Designing a minibinder against cytochrome c

The target is cytochrome c from Pseudomonadota: MKKILLISTLLISLSSISYSDNHYPITRDSQLMIARGKIAYQNNCVSCHQVNLSGAENWKGVDEDGHRKAPPLNGTGHTWHHDDETLHKIIKYGLVGIISDYEGKMGAFGDKLNDKDIDSVLAYIKSFWPDDYYKHQINLSK

The starting binder is: MSLSDLTLNPLELLIEELSLKLSYFIENFPSASGDRRERIIRRIERTSRQLARVIRAYRERIAQ

Here is the predicted structure of the unmutated complex.
């Protein structure tokens, strides 16, 4: 008598989901993601946005070269007004990569940071936000 | 990447950024003189054109 038990275990079709699949909204619930984001932030963002995410003094203005100053990322600026796709694109491409002829100091990080690193930086940034700002921005990103 | 490929939210961010930049130069124009005055007026002109392009893209998006 033939035993059919081995055939049923071979029919599992696995579709792998890559990181590039839609994973928005980016939450602040994973401590591992926040820790990854902190490292990436310290290595790539802190020189302009500061260790405490406060941005530059008088950040609504420009510097002596006429370039926009680094805004705060801790919720006291406008970052939480924008959805995750927008924030990801700004980090990946920079304003210089989006507006041809734009002159500014926020360049493209896509060659230094992969998409998971960029989203981990966003999770770290969101860990500083008041709960109501965080909830608002999560709803924009759904 | 083209402005016409953007959704409304990134266009709103660009409007905000360019508006802050333009506002700074406009506020500083009356007190400027010499070479600084010429640099500021050129920055007003350039930033105004950039903002107009972004606003046009925004209007076209909401008309769809």
């Amino acid at each position: 008598m033939k035993k059919i038990l081995l055939i049923s275990t071979l029919l599992i079709s696995l579709s792998s989901i890559s990181y590039s699949d839609n994973h928005y909204p980016i939450t602040r619930d994973s401590q591992l993601m926040i820790a990854r984001g902190k490292i990436a932030y310290q290595n790539n963002c802190v020189s302009c946005h500061q260790v405490n995410l406060s941005g530059a003094e008088n950040w609504k203005g420009v510097d002596e070269d006429g370039h926009r100053k680094a805004p705060p990322l801790n919720g006291t600026g406008h970052t939480w007004h924008h959805d995750d796709e927008t924030l990801h694109k700004i980090i990946k491409y920079g304003l210089v990569g989006i507006i041809s002829d734009y002159e500014g100091k926020m360049g493209a990080f896509g060659d230094k940071l992969n998409d998971k690193d960029i989203d981990s930086v966003l999770a770290y940034i969101k860990s500083f936000w008041p709960d109501d700002y965080y909830k608002h921005q999560i709803n924009l990103s759904k | 990447m083209s402005l016409s490929d953007l959704t409304l939210n990134p266009l709103e961010l660009l409007i905000e950024e360019l508006s802050l930049k333009l506002s700074y130069f406009i506020e500083n124009f009356p007190s400027a003189s010499g070479d600084r005055r010429e640099r500021i007026i050129r920055r007003i002109e350039r930033t105004s054109r950039q903002l107009a392009r972004v606003i046009r893209a925004y209007r076209e998006r909401i008309a769809q």

All structures and binding changes described here are computed predictions, not experimental observations.

1. Q: What does Glu12Asp+Leu14Lys do to the starting binder, which is the parent until a variant improves on it?
A: Predicted affinity decreases sharply, and the variant cannot be placed on the target with confidence. In the parent's first helix, Glu12 makes no steady contact, while Leu14 packs against target Ile98 and Ile99. A charged lysine probably suits that hydrophobic patch poorly, but the substitutions are not tested separately.

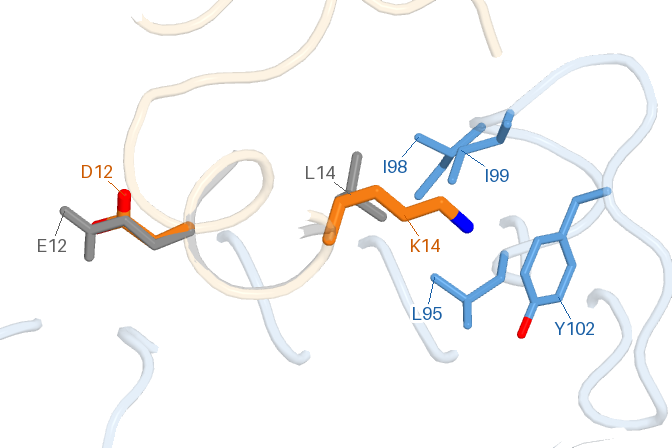
Glu12Asp+Leu14Lys is laid onto the parent's pose near target Ile98 and Ile99, with old side chains in gray, new ones in orange and target residues in blue. The close-ups each come from a single predicted structure, whose polar contacts are dashed; the description keeps to bonds found in a majority of the models.

2. Q: How does Gln50Tyr fare in the second helix?
A: It brings a large decrease in predicted affinity and leaves the pose uncertain. The parent's Gln50 rests on target Ile99 and hydrogen-bonds to both the backbone and side chain of Asp101. A rigid, bulky tyrosine probably cannot reproduce the bonds of that slim amide.

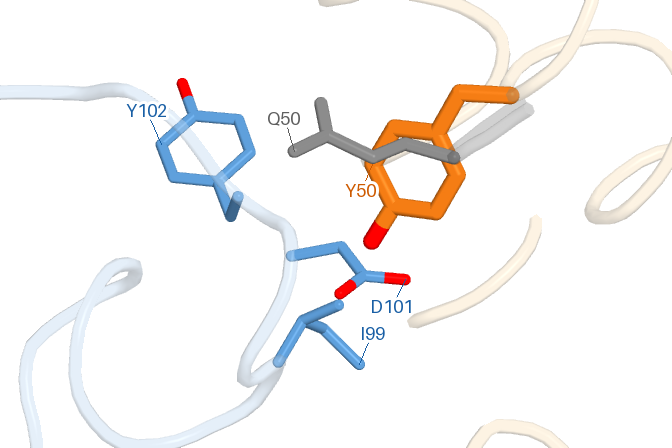
Gln50Tyr is shown with target Ile99, Asp101 and Tyr102.

3. Q: What follows from Leu14Tyr+Glu16Asp?
A: Predicted affinity decreases greatly, with no reliable pose. Besides Leu14 on the isoleucine patch, this pair alters Glu16, which hydrogen-bonds to target His78 and His82. Tyrosine may crowd the patch, or the shorter aspartate may fall short of the histidines.

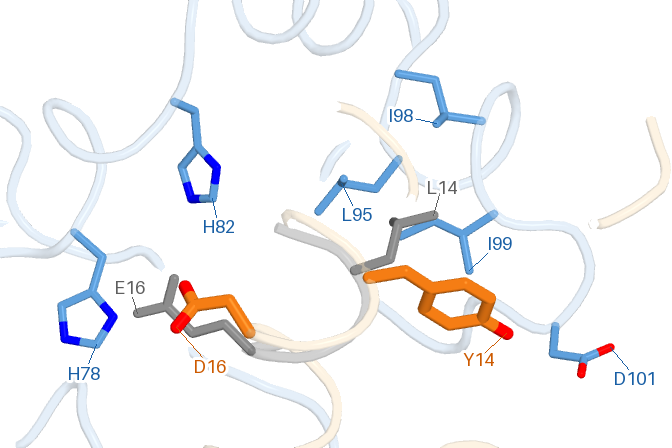
Leu14Tyr+Glu16Asp is shown with target His78, His82, Ile98 and Ile99.

4. Q: What about Tyr24Trp+Phe25Ile, toward the end of the first helix?
A: The decrease in predicted affinity is large, and the binding position becomes unclear. The parent's Tyr24 and Phe25 lie against a target loop, at Val62 and Gly66 respectively. Enlarging one ring and replacing the other with a branched chain may spoil that fit, though either could be responsible.

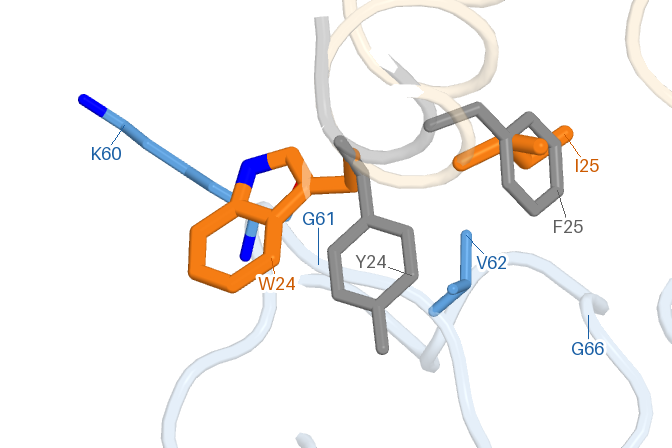
Tyr24Trp+Phe25Ile is shown with target Lys60, Gly61, Val62 and Gly66.

5. Q: What is the effect of Phe25Tyr?
A: Predicted affinity is essentially unchanged, so the parent stays. Where phenylalanine packs on target Gly66, tyrosine packs on Val62 and hydrogen-bonds to the Gly66 backbone. Binder Tyr24 also gains contact with Gly61. The new bond may only repay the cost of taking the hydroxyl out of water.

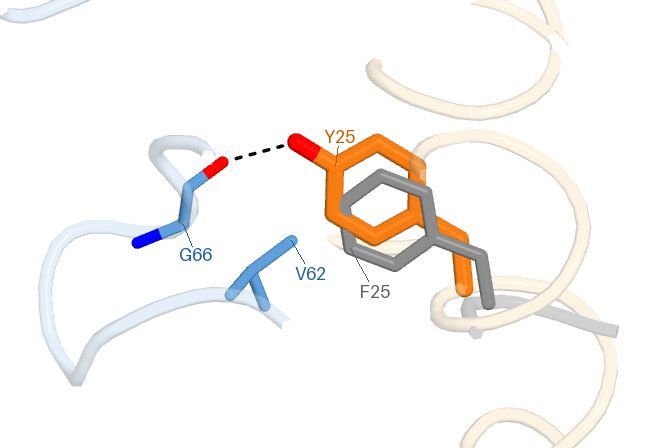
Phe25Tyr is shown with target Val62 and Gly66.

6. Q: How does the binder respond to Leu6Tyr+Leu20Met?
A: Its predicted affinity decreases, and no dependable pose emerges. Leu6, in the binder's opening loop, only grazes target Lys89 and Ile98, while Leu20 in the first helix packs against Lys60 and Arg68. Leucine may suit the hydrocarbon stems of the latter pair better than flexible methionine does, but the new tyrosine could also be the cause.

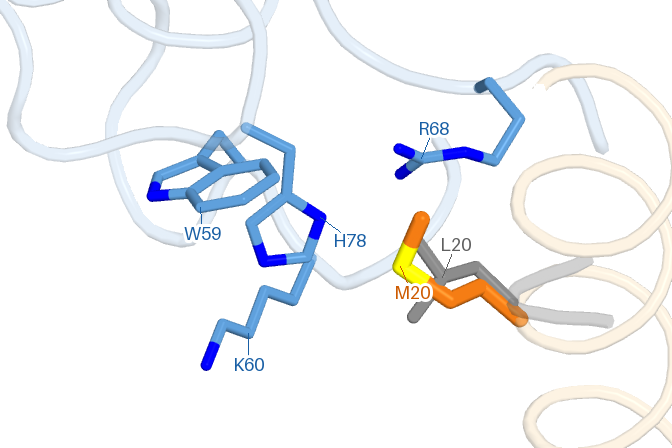
Leu20Met is shown with target Trp59, Lys60, Arg68 and His78.

7. Q: What happens with Leu3Lys in the opening loop?
A: Predicted affinity decreases steeply, and the variant has no settled position on the target. The parent's Leu3 only brushes target Ile98. Lysine would put a charge near that nonpolar side chain, but so slight a contact does not explain so large a loss.

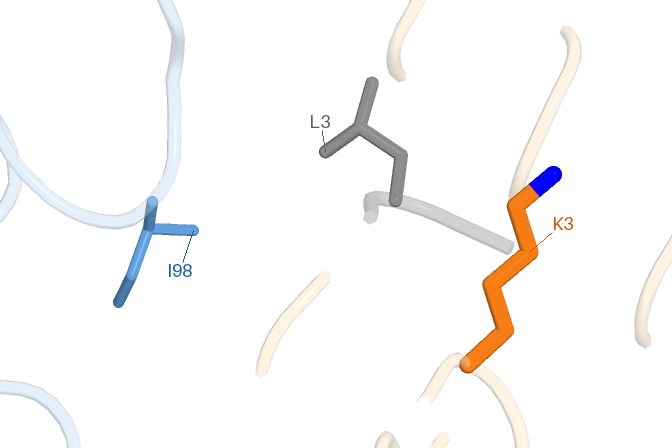
Leu3Lys is laid onto the parent's pose beside target Ile98.

8. Q: What does Leu13Ser do in the first helix?
A: It decreases predicted affinity and makes the pose doubtful. The parent's Leu13 nestles against target His82, Thr86 and Ile90. Small, polar serine presumably leaves much of this site unfilled.

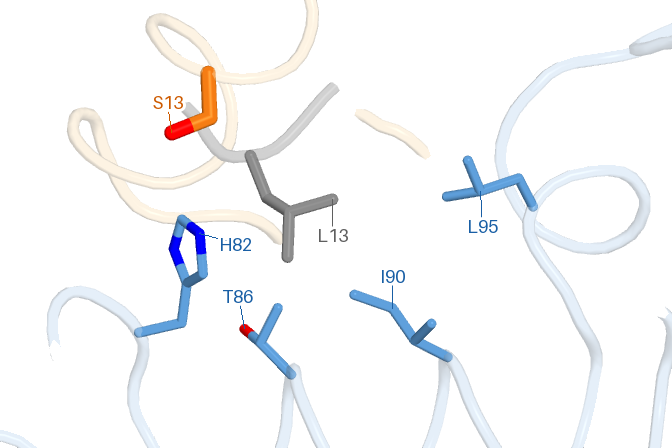
Leu13Ser is shown with target His82, Thr86, Ile90 and Leu95.

9. Q: And Leu13Glu+Glu16Lys?
A: Predicted affinity decreases heavily, again without a trustworthy pose. Glutamate would bring a charge to the site beside target Ile90, and lysine cannot accept hydrogen bonds from His78 and His82 as Glu16 can. Either change could account for the result.

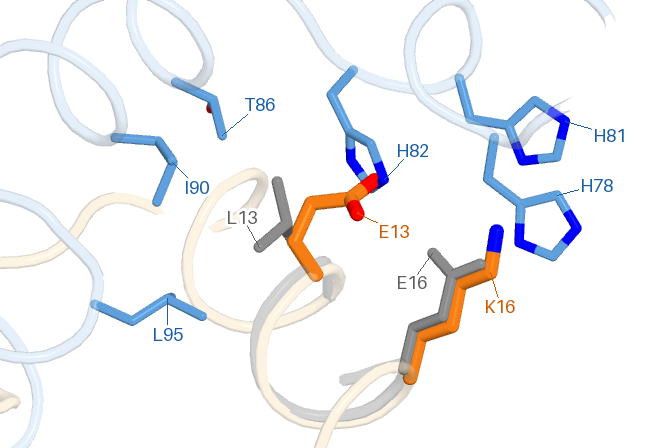
Leu13Glu+Glu16Lys is laid onto the parent's pose near target His78, His82, Thr86 and Ile90.

10. Q: What comes of Pro10Asp, near the start of the first helix?
A: Predicted affinity stays about level, and the substitution is not kept. Proline simply packs on target Thr86. Aspartate hydrogen-bonds to Thr86 through its backbone and side chain and forms a salt bridge with Lys89. Such polar contacts compete with water, which may be why they bring no clear gain.

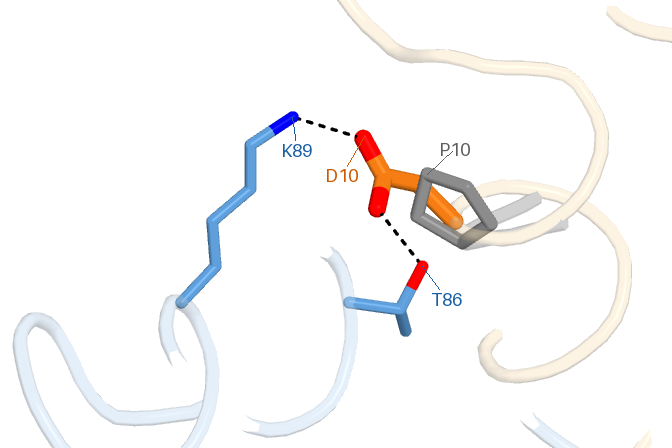
Pro10Asp is shown with target Thr86 and Lys89.

11. Q: How does Leu13Met+Arg43Gln compare with the parent?
A: The two are about equal in predicted affinity, so the parent remains. Methionine preserves the packing on target His82, Thr86 and Ile90. In the second helix, Gln43 gives up arginine's hydrogen bonds to the Asp65 and Gly66 backbone and its salt bridge with Glu103. Those links appear dispensable, although the substitutions could offset each other.

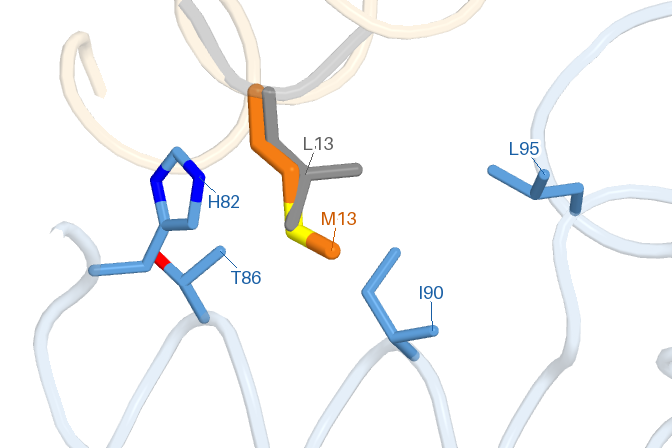
Leu13Met is shown with target His82, Thr86, Ile90 and Leu95.

12. Q: What is the result of Glu16Met+Glu17Gln?
A: A large decrease in predicted affinity, with the pose left unresolved. Both acids in the first helix become neutral. In the parent, Glu16 bonds to the target's histidines, while Glu17 forms a salt bridge with Arg68 and packs on Leu95. This variant cannot show which matters more.

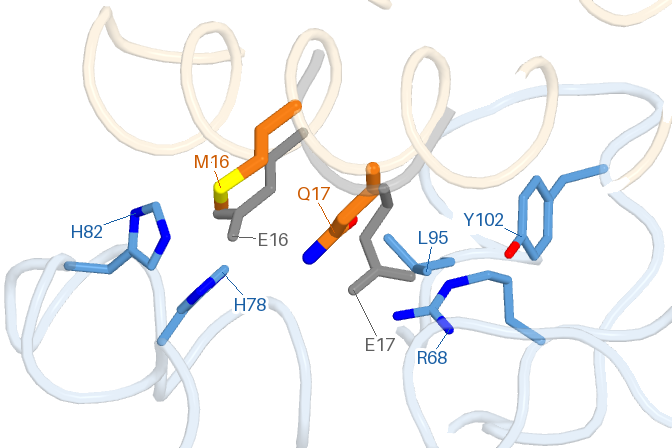
Glu16Met+Glu17Gln is laid onto the parent's pose near target Arg68, His78, His82 and Leu95.

13. Q: What does Glu17Gln do on its own?
A: Predicted affinity decreases sharply here too, and no convincing pose is found. Glutamine has nearly the shape of glutamate but lacks its charge, which points to the salt bridge with target Arg68 as a key anchor. This substitution alone could explain the previous result.

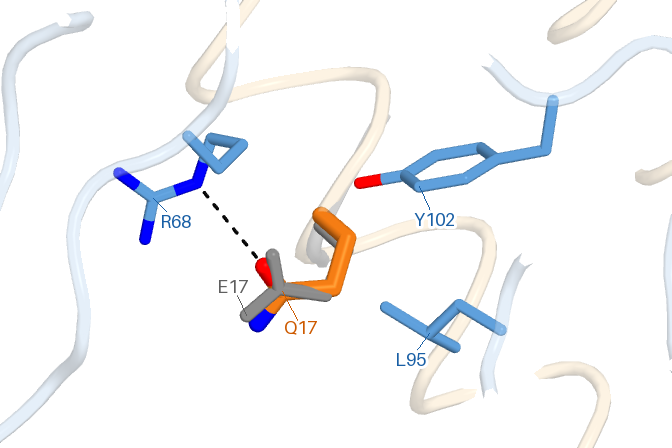
Glu17Gln is shown with target Arg68, Leu95 and Tyr102.

14. Q: How does Glu16Lys+Glu17Pro turn out?
A: Predicted affinity decreases greatly, and the placement is unreliable. The acid facing target Arg68 is removed again, and proline in mid-helix may also bend the binder's backbone. The share owed to Lys16 cannot be separated.

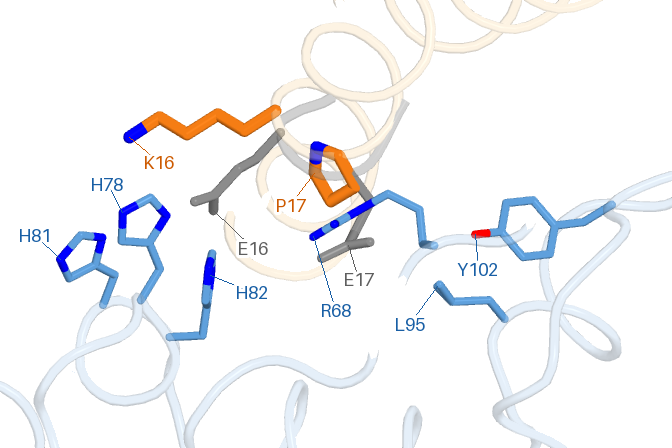
Glu16Lys+Glu17Pro is laid onto the parent's pose near target Arg68, His78, His82 and Leu95.

15. Q: What does Leu13Phe do?
A: Predicted affinity increases greatly, and this variant becomes the parent. Phenylalanine meets the same target residues as leucine, namely His82, Thr86 and Ile90, but its broad ring probably fills the site more completely. That reading fits methionine being tolerated and the variants with serine or glutamate faring poorly. Elsewhere, binder Leu6, Glu17 and Tyr24 gain packing on target Lys89, Arg68 and Gly61 respectively, while binder Asn9 loses its hydrogen bond to His82.

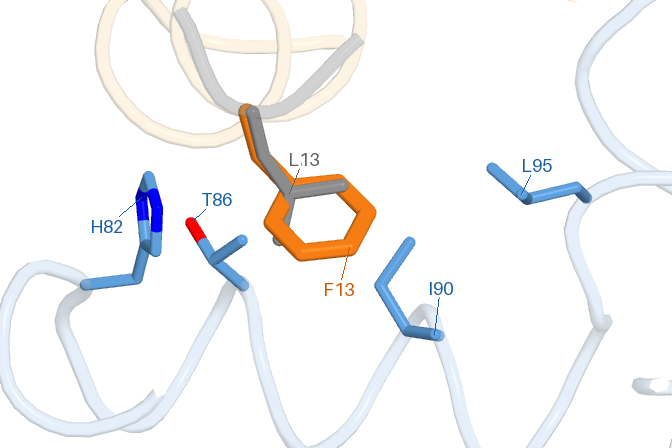
Leu13Phe is shown with target His82, Thr86, Ile90 and Leu95.

16. Q: What is the effect of Arg43Trp on this parent?
A: There is little change in predicted affinity, and the parent is retained. Arginine hydrogen-bonds to the backbone of target Asp65 and packs on Gly66, whereas tryptophan lies against both without that bond. The extra packing seems to be an even trade.

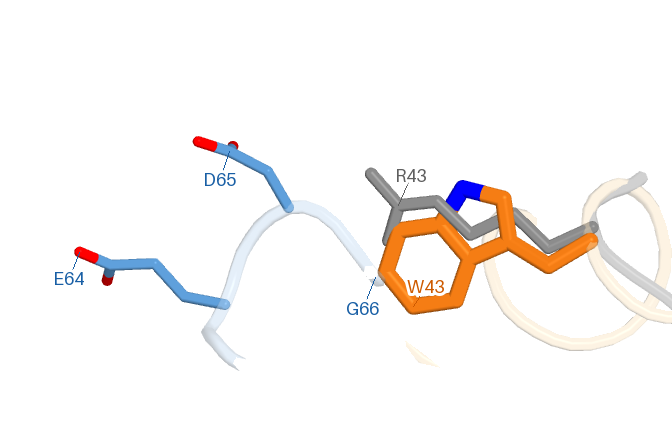
Arg43Trp is shown with target Glu64, Asp65 and Gly66.

17. Q: What about Phe25His+Arg43Trp?
A: Predicted affinity increases, and both substitutions join Phe13 in the new parent. His25 packs on target Val62 and Gly66, as the outgoing phenylalanine does, and Trp43 again covers Asp65 and Gly66. Since Arg43Trp alone is neutral, His25 appears to make the difference, though it may need Trp43 to do so. A smaller, more polar ring might suit this acidic loop, but the contacts do not reveal the cause.

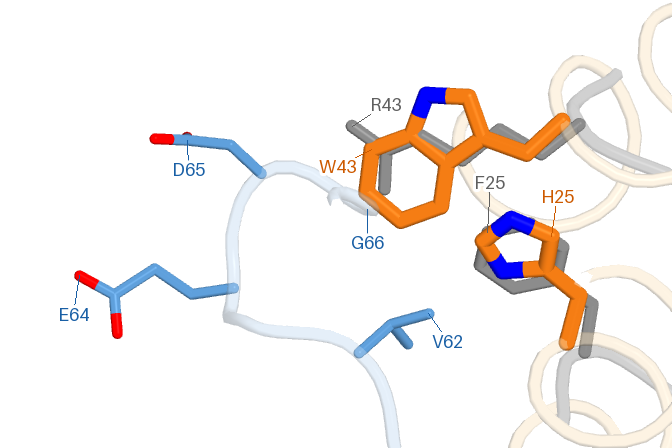
Phe25His+Arg43Trp is shown with target Val62, Glu64, Asp65 and Gly66.

18. Q: How does Arg61Lys fare, near the end of the second helix?
A: Predicted affinity holds steady, and the change is not carried forward. Neither side chain makes lasting contact with the target, and the positive charge is preserved.

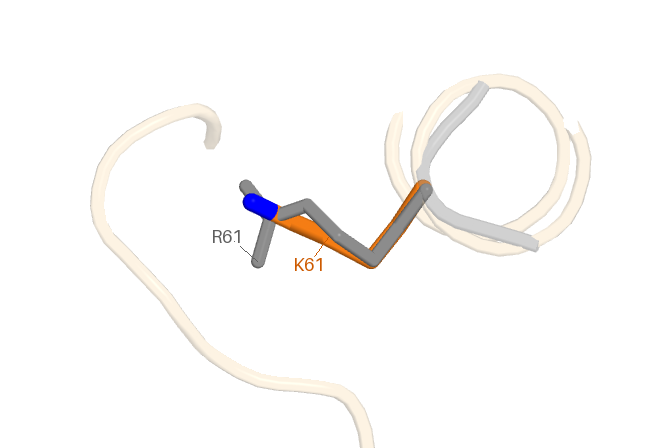
Arg61Lys is shown with no target residue near enough to be drawn.

19. Q: What happens with Lys21Ala in the first helix?
A: Predicted affinity decreases sharply, so the parent stands. Alanine still touches target Arg68 but cannot make lysine's hydrogen bond to the Glu103 backbone. Binder Leu18 and Tyr24 also lose their packing on target Tyr102 and Lys60, and new contacts by Glu16 and Leu20 do not compensate. Lysine's reach and charged tip probably help secure this part of the interface.

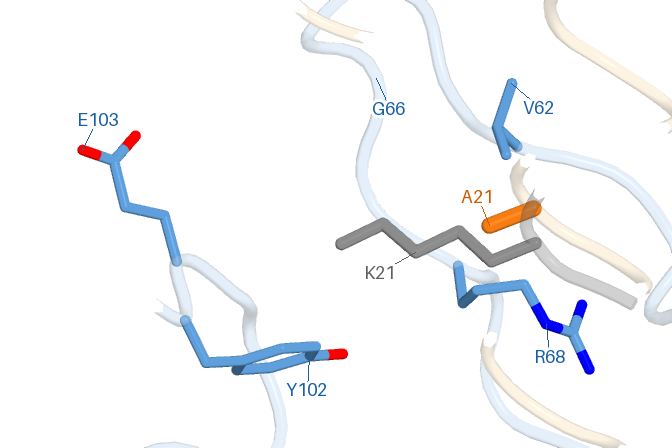
Lys21Ala is shown with target Arg68, Tyr102 and Glu103.

The best design overall carries Leu13Phe+Phe25His+Arg43Trp, with a confidently modelled interface and much higher predicted affinity than the start. Its sequence is: MSLSDLTLNPLEFLIEELSLKLSYHIENFPSASGDRRERIIRWIERTSRQLARVIRAYRERIAQ

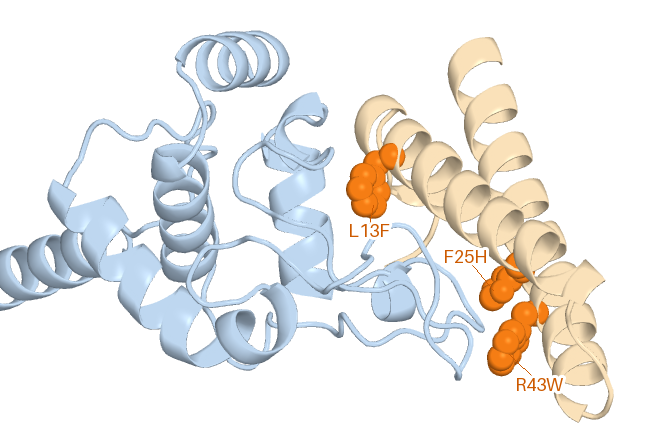
The final complex shows the target in pale blue, the binder in pale orange and the side chains that differ from the start as orange spheres.

What this target wants from a binder

The predictions favor a large hydrophobic side chain at binder position 13, against target His82, Thr86 and Ile90, with phenylalanine the best of those tried. They also favor keeping specific polar anchors on the binder: an acid at 17 for target Arg68, lysine at 21 for the Glu103 backbone, and glutamine at 50 for Asp101. Around these, the modelled interface has binder Leu18 on target Ile99 and Tyr102, binder Arg46 paired with Glu103, and binder Arg53 paired with Asp101, though none of them is varied here.

Against the target loop from Lys60 to Gly66, the favored arrangement is a set of rings: binder Tyr24, with His25 and Trp43 together. Positions 10 and 61 tolerate the changes tried, and position 43 appears flexible in its requirements, but extra polar contacts at 10 or 25 bring no predicted gain by themselves.

The predictions argue against a small or charged residue at binder position 13, removing the charge at 17, trimming Lys21 to alanine, tyrosine at 50 and lysine at 3. Binder Leu6, Leu14, Glu16, Leu20 and Tyr24 are changed only in pairs that lower predicted affinity, so keeping them is the cautious choice, although their individual importance is unresolved.